Side-chain swaps in a nanobody against a YcfA-like protein

The target was a YcfA-like protein from Actinomycetota: MPIDYPSMKASDLIRILRGLGYEIDRAKGSHKRMKAKGRPPLTFAFHDGQNVPPGLVKKILTKDIGLSEEDIRDILGQK

The starting binder was a nanobody: QVQLVESGGGMVQPGGSLRLSCAASGFPVSDYYMSWVRRAPGKGPEWVSTIFAVTGFIYYADSVKGRFTISRDNAKNTLYLQMNSLKPEDTALYYCARAFFIRPGKMGFDHWGQGTQVTVSS

Structure prediction before any mutation:
């Protein structure tokens, strides 16, 4: 089944990233850098209440982090 | 700075109930995946349950499904494990752990509490 990528607030995206082992390592204004052992570093610029659209959620999880569809189904609860 | 303190363990007869608490400090429990893991005498760690941060999805080990309930109170920054219909094989040191996803069927843990002992015996 295709994955249904939700839109979400930036704070919720950060929680998903923490669930992948990421932590904020540097913040400068709205710019945040996050690191996790064994995963690529991430940089993004969102205010906490800002809505992150589905296409960008998809890009971050697939292209930026490199998760498989099986990984994403598990972390999004879409088995 | 991150601290997890478990409490609520004790001795109980088979069929009894206990509620474990895990008081967290240094981070909001709502921001992280949180797990209960137990270690029985002479055995390695056994994963019990996990609650996911954003989705709120809850997973249990087959050995505890229908008997144990994980929950959290974000205002108190506390994780709970309600344990019903306890069996002698539930005897273990129960740990609260901050968790992260590695792959389907595998979680990592970056912080642990000291554990609280649960003993189920006649």

The site lay mostly on two helical stretches of the target. One presented Arg15, Arg18 and Gly19, with Glu23 on a nearby strand, and met the binder's CDR1 loop. The other presented acidic Glu70, Asp71 and Asp74 beside nonpolar Ile75 and Leu76, and met CDR3 and CDR2. Residues are numbered sequentially along each chain, without an antibody scheme.

Every structure and binding outcome here came from a calculation, and none was measured. Each trial made a swap in the best design so far, the incumbent, and was judged against it.

Trial 1. D31E, in CDR1, was predicted to bind worse. The binder's Asp31 had formed salt bridges with the target's Arg15 and Arg18. Glutamate kept the charge and added a methylene, so reach may have mattered, but the variant could not be placed reliably enough to tell.

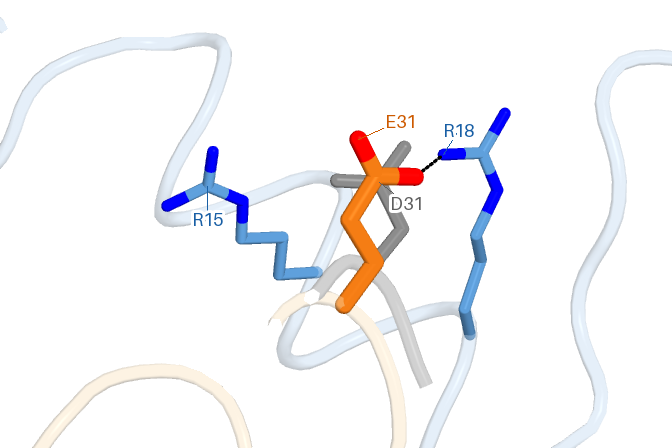
D31E beside target Arg15 and Arg18, with the old side chain gray, the new one orange and target residues blue. These views use one predicted model apiece and draw its polar contacts as dashes; the text goes by what most predictions agree on, which may be fewer bonds.

Trial 2. F101V, in CDR3, weakened predicted binding. The binder's Phe101 had rested against target Leu20, Asp71, Asp74 and Ile75, while its backbone hydrogen-bonded to Gly19 and Arg39. No dependable arrangement emerged for valine, whose short, branched side chain probably could not cover the surface that the ring had spanned.

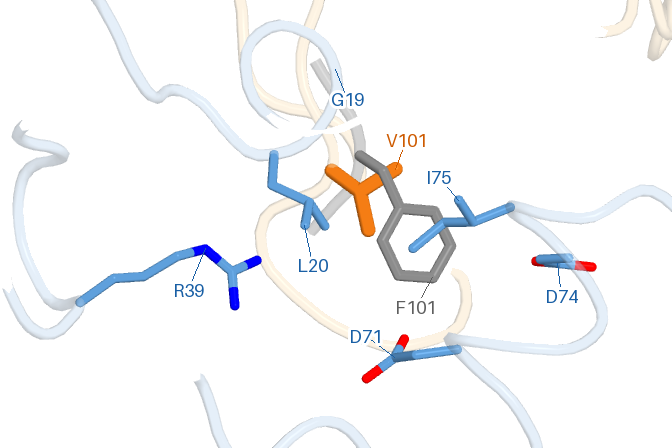
F101V among target Gly19, Leu20, Arg39, Asp71, Asp74 and Ile75.

Trial 3. P104H, in CDR3, was predicted to bind far better and became the incumbent. Proline had simply lain against target Glu70, Asp71 and Asp74. Histidine still touched Glu70 and Asp74, and it hydrogen-bonded to Asp74 through its side chain and to Asp71 through its backbone. Proline lacks a backbone NH, so supplying one beside an acidic patch plausibly helped. Elsewhere, binder Tyr59 gained a hydrogen bond to the backbone of target Asp74, and binder Tyr32 lost one to target Arg18.

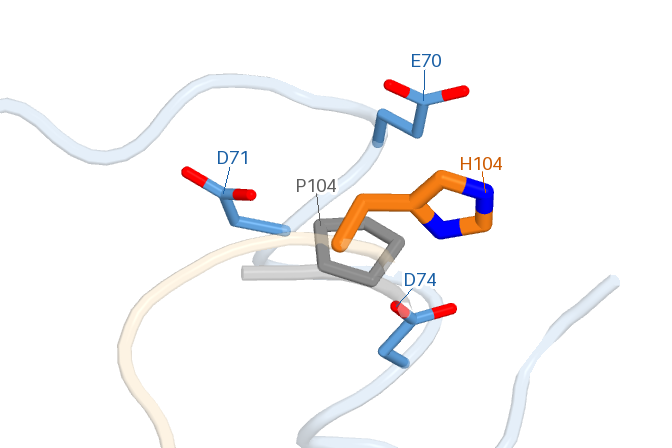
P104H beside target Glu70, Asp71 and Asp74.

Trial 4. Y33H, in CDR1, was disfavored by the calculation. Histidine kept tyrosine's contact with target Gly19 and added a hydrogen bond to its backbone, while binder Ser30 and Ala53 gained backbone bonds to target Arg15. However, binder Phe52, Val54 and Tyr59 lost contacts with target Ile75, Asp12 and Asp74, respectively. The new hydrogen bonds apparently did not repay those losses.

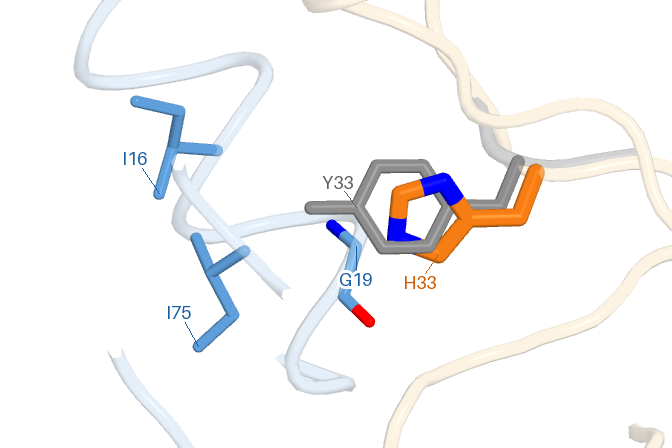
Y33H near target Ile16, Gly19 and Ile75.

Trial 5. With I102D, in CDR3, predicted binding was far weaker. The binder's Ile102 had hydrogen-bonded to target Arg39 through its backbone, and the variant had no trustworthy placement. Aspartate could in principle make the same bond, so that contact did not explain the loss.

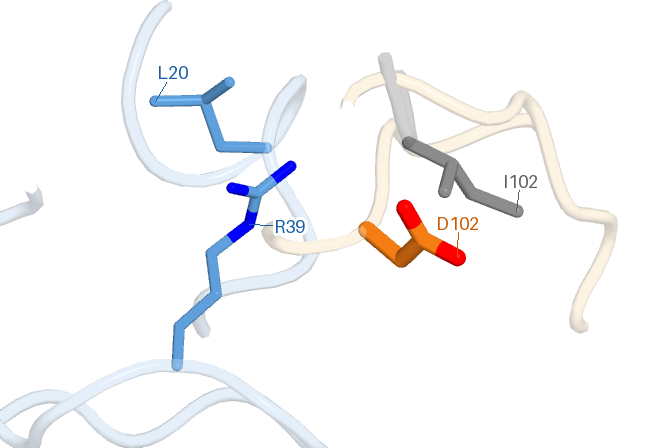
I102D laid onto the earlier design's pose, near target Leu20 and Arg39.

Trial 6. Y33D was predicted to bind far worse. The binder's Tyr33 had covered target Gly19, and with aspartate the calculation settled on no convincing complex. Glycine leaves a flat patch of helix exposed, which likely suited a broad ring better than a small, charged group that prefers water.

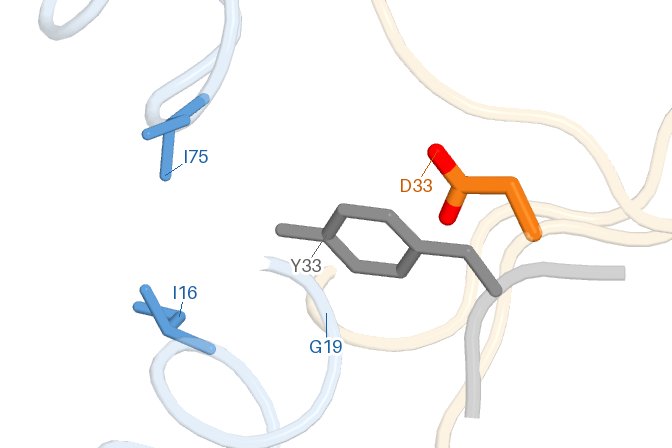
Y33D near target Ile16, Gly19 and Ile75.

Trial 7. I102W was strongly disfavored by the calculation. The variant's position was too uncertain to say whether the backbone bond to target Arg39 survived. Since both a small acid and a bulky aromatic fared badly, isoleucine's moderate size and nonpolar branching may have supported the shape of CDR3.

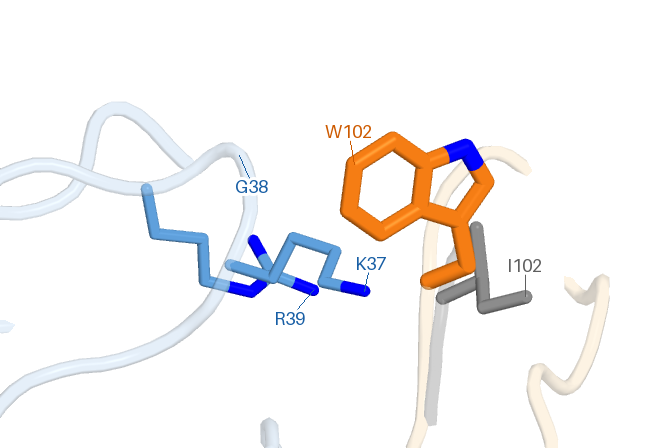
I102W near target Lys37, Gly38 and Arg39.

Trial 8. F101Y strengthened predicted binding and was carried forward. Tyrosine retained all of phenylalanine's contacts and added hydrogen bonds to target Asp71 and Asp74. The likely advantage was a hydroxyl delivered to the acidic patch with the ring still in place. Binder Ser30 also gained a backbone bond to target Arg15, while binder His104 lost its contacts with target Glu70 and Asp74, including the side-chain hydrogen bond.

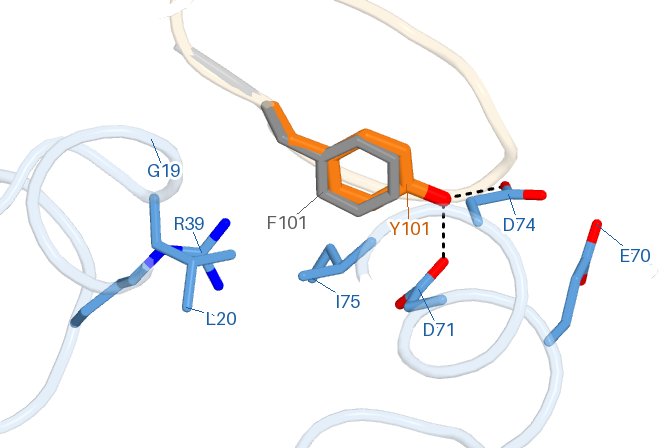
F101Y among target Gly19, Leu20, Arg39, Glu70, Asp71, Asp74 and Ile75.

Trial 9. Y59I, in CDR2, left predicted binding about the same, and the incumbent stayed. Tyrosine had hydrogen-bonded to the backbone of target Asp74 and leaned on Lys79. Isoleucine made no lasting contact, although binder Phe57 now reached target Lys79. Either that compensated, or the tyrosine's contacts had been worth little.

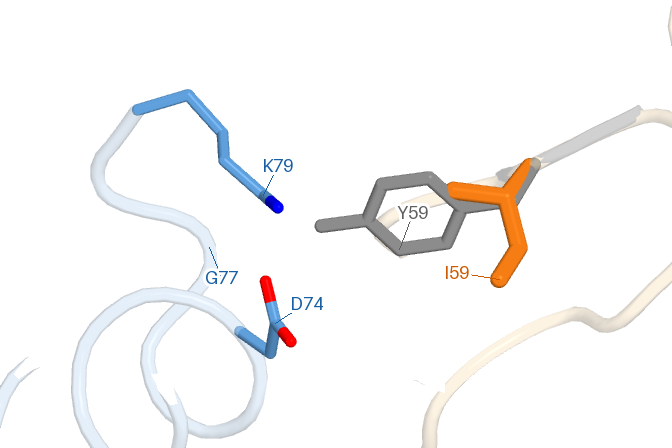
Y59I near target Asp74, Gly77 and Lys79.

Trial 10. Y33M made predicted binding much weaker. Methionine touched target Gly19 just as tyrosine had, so the contacts offered no explanation. Taken with histidine and aspartate, the result suggested a need for tyrosine's large, flat shape, which a flexible chain could not supply.

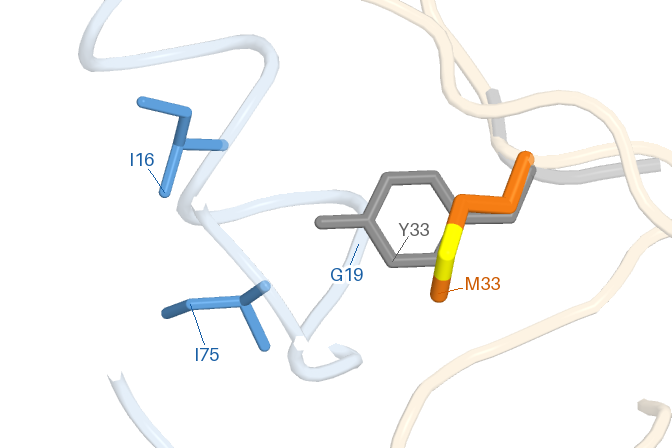
Y33M near target Ile16, Gly19 and Ile75.

Trial 11. D31Y was predicted to bind worse. Tyrosine still lay against target Arg15, but the salt bridges to Arg15 and Arg18 disappeared, as did binder Ser30's backbone bond to Arg15. A neutral ring seemed a poor substitute for a negative charge facing these arginines.

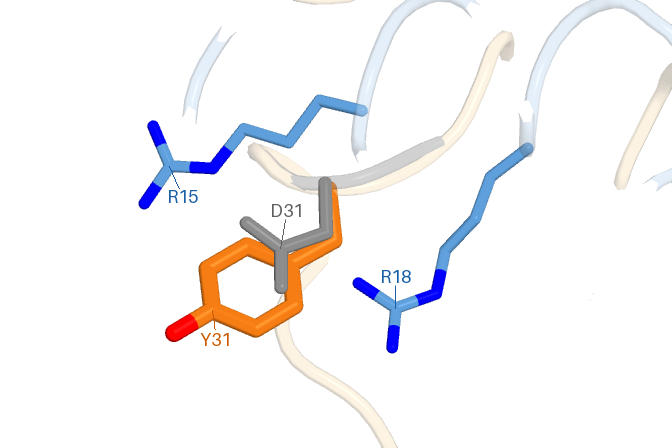
D31Y beside target Arg15 and Arg18.

Trial 12. F57T, in CDR2, was favored by the calculation and joined the incumbent. Phenylalanine had sat against target Gly77, whereas threonine only grazed it. Reduced contact did not itself explain the gain. Possibly a small polar residue suited this edge of the site better than a large hydrophobic ring.

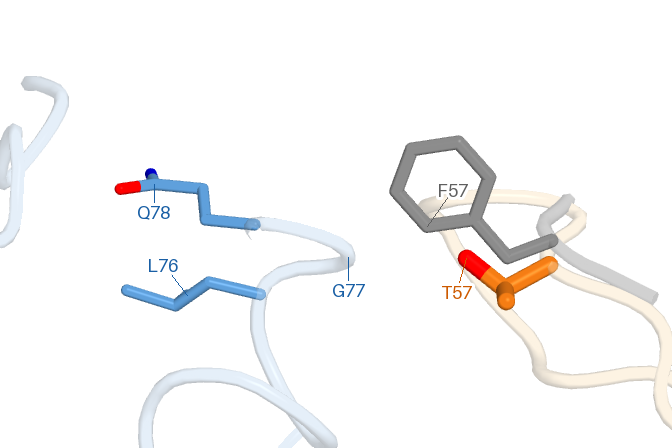
F57T near target Leu76, Gly77 and Gln78.

Trial 13. With F100T, in CDR3, predicted binding was weaker. Both side chains touched target Gly21, but binder Arg98 lost its salt bridge to target Glu23, and binder Tyr33 lost a contact it had by then made with target Ile75. Binder Thr57 settled onto target Gly77, and binder Tyr59 bonded to the backbone of target Asp74, evidently without making up the difference. The ring may have helped hold its neighbors in position.

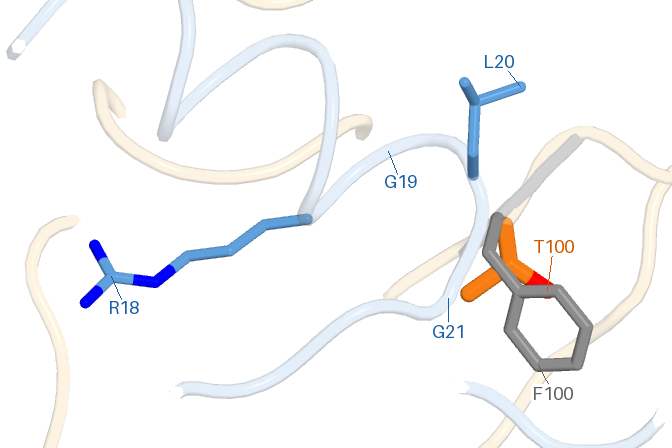
F100T near target Arg18, Gly19, Leu20 and Gly21.

Trial 14. H104F made little difference to predicted binding and was not kept. Phenylalanine preserved the backbone bond to target Asp71 and added contact with Glu70 and Asp74, while binder Tyr33 parted from target Ile75. This suggested that histidine's advantage over proline lay mainly in the backbone NH, which phenylalanine also offered.

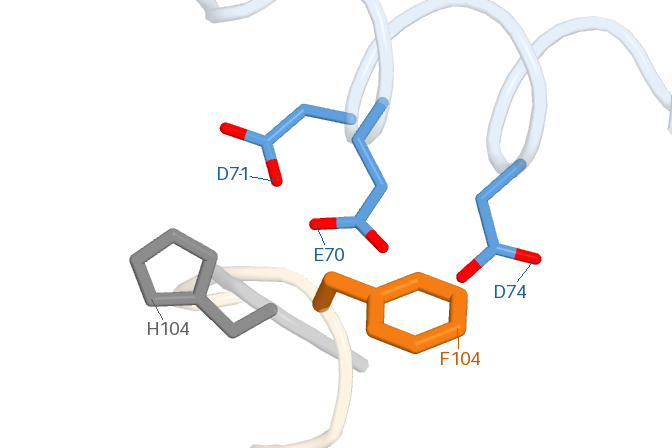
H104F beside target Glu70, Asp71 and Asp74.

Trial 15. T55W, in CDR2, was predicted to bind about as well as the incumbent, which remained. Threonine had touched target Leu76, and tryptophan also reached Pro6, Met8 and Ile16. Binder Ala53 gained a backbone bond to target Arg15, but binder Arg72 came close to that same positive residue, and binder Tyr33 lost target Ile75. The gains and costs may have cancelled.

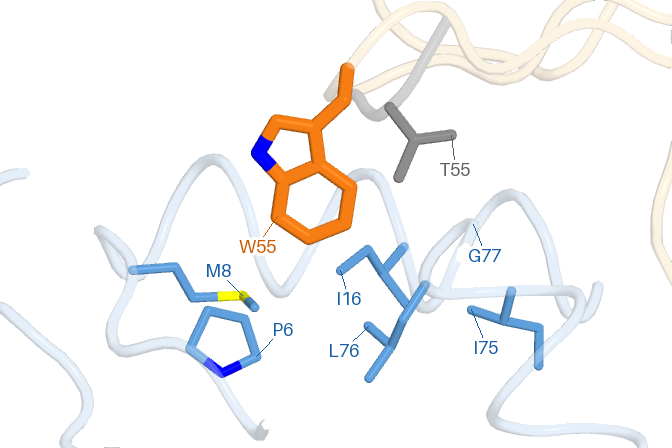
T55W among target Pro6, Met8, Ile16, Ile75, Leu76 and Gly77.

Trial 16. D31E, now tried on the newer incumbent, was again disfavored by the calculation. This time glutamate was modelled with the same salt bridges to target Arg15 and Arg18 as aspartate, but binder Tyr33 no longer met target Ile75. Accommodating the longer side chain perhaps nudged CDR1 out of its best fit.

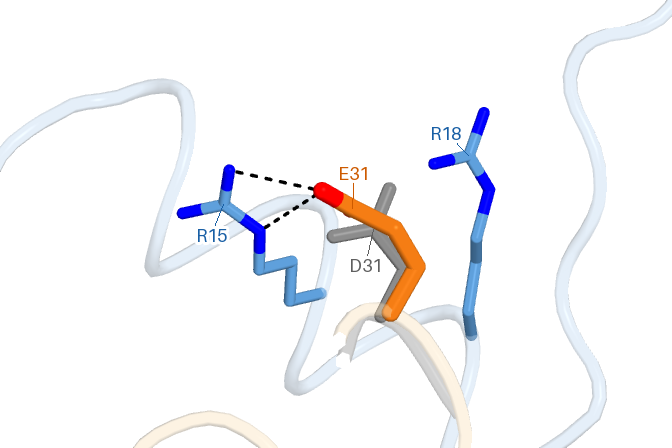
D31E beside target Arg15 and Arg18.

Trial 17. F52N, in CDR2, weakened predicted binding. Phenylalanine had pressed against target Ile75, which asparagine scarcely reached. Binder Tyr33, Val54 and Tyr59 also lost contacts with target Ile75, Asp12 and Lys79, respectively. The ring probably both matched the nonpolar isoleucine and braced the surrounding side chains.

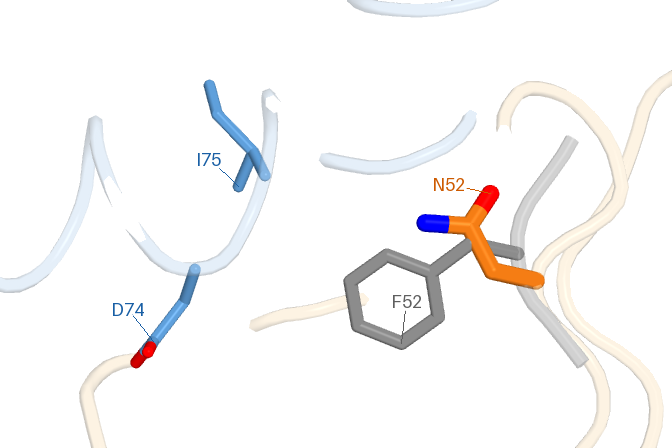
F52N near target Asp74 and Ile75.

The best design overall carried F57T+F101Y+P104H and was predicted to bind far better than the start, with a confidently modelled interface. Its sequence was: QVQLVESGGGMVQPGGSLRLSCAASGFPVSDYYMSWVRRAPGKGPEWVSTIFAVTGTIYYADSVKGRFTISRDNAKNTLYLQMNSLKPEDTALYYCARAFYIRHGKMGFDHWGQGTQVTVSS

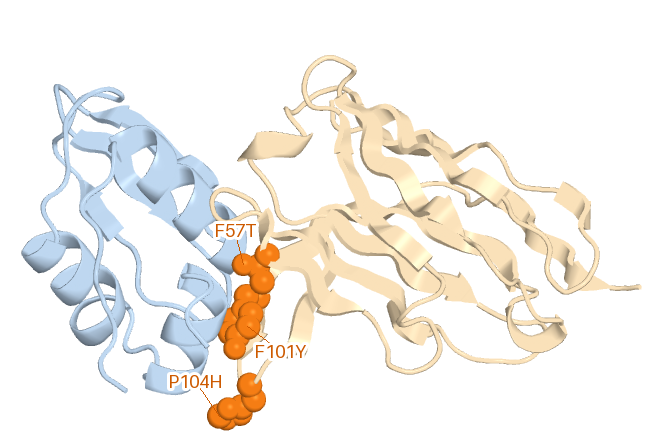
The whole final complex, with the target pale blue, the binder pale orange and the side chains that differ from the start as orange spheres.

What, then, did this target want from a binder? At its acidic helix, the predictions favored hydrogen-bond donors: binder Tyr101, whose ring also covered target Leu20 and Ile75, and a backbone NH at binder position 104, where histidine and phenylalanine served about equally. Opposite target Arg15 and Arg18, they favored the short acid Asp31. Within the binder they also favored keeping the large rings of Tyr33, Phe52 and Phe100, keeping Ile102, and using the smaller threonine at 57. Binder Tyr32 and Arg98 engaged target Glu23, but neither was varied.

The predictions argued against proline at 104, a longer acid or neutral ring at 31, loss of the large ring at 33, 52, 100 or 101, and aspartate or tryptophan at 102. Extra contact alone, as with tryptophan at 55, brought no predicted gain.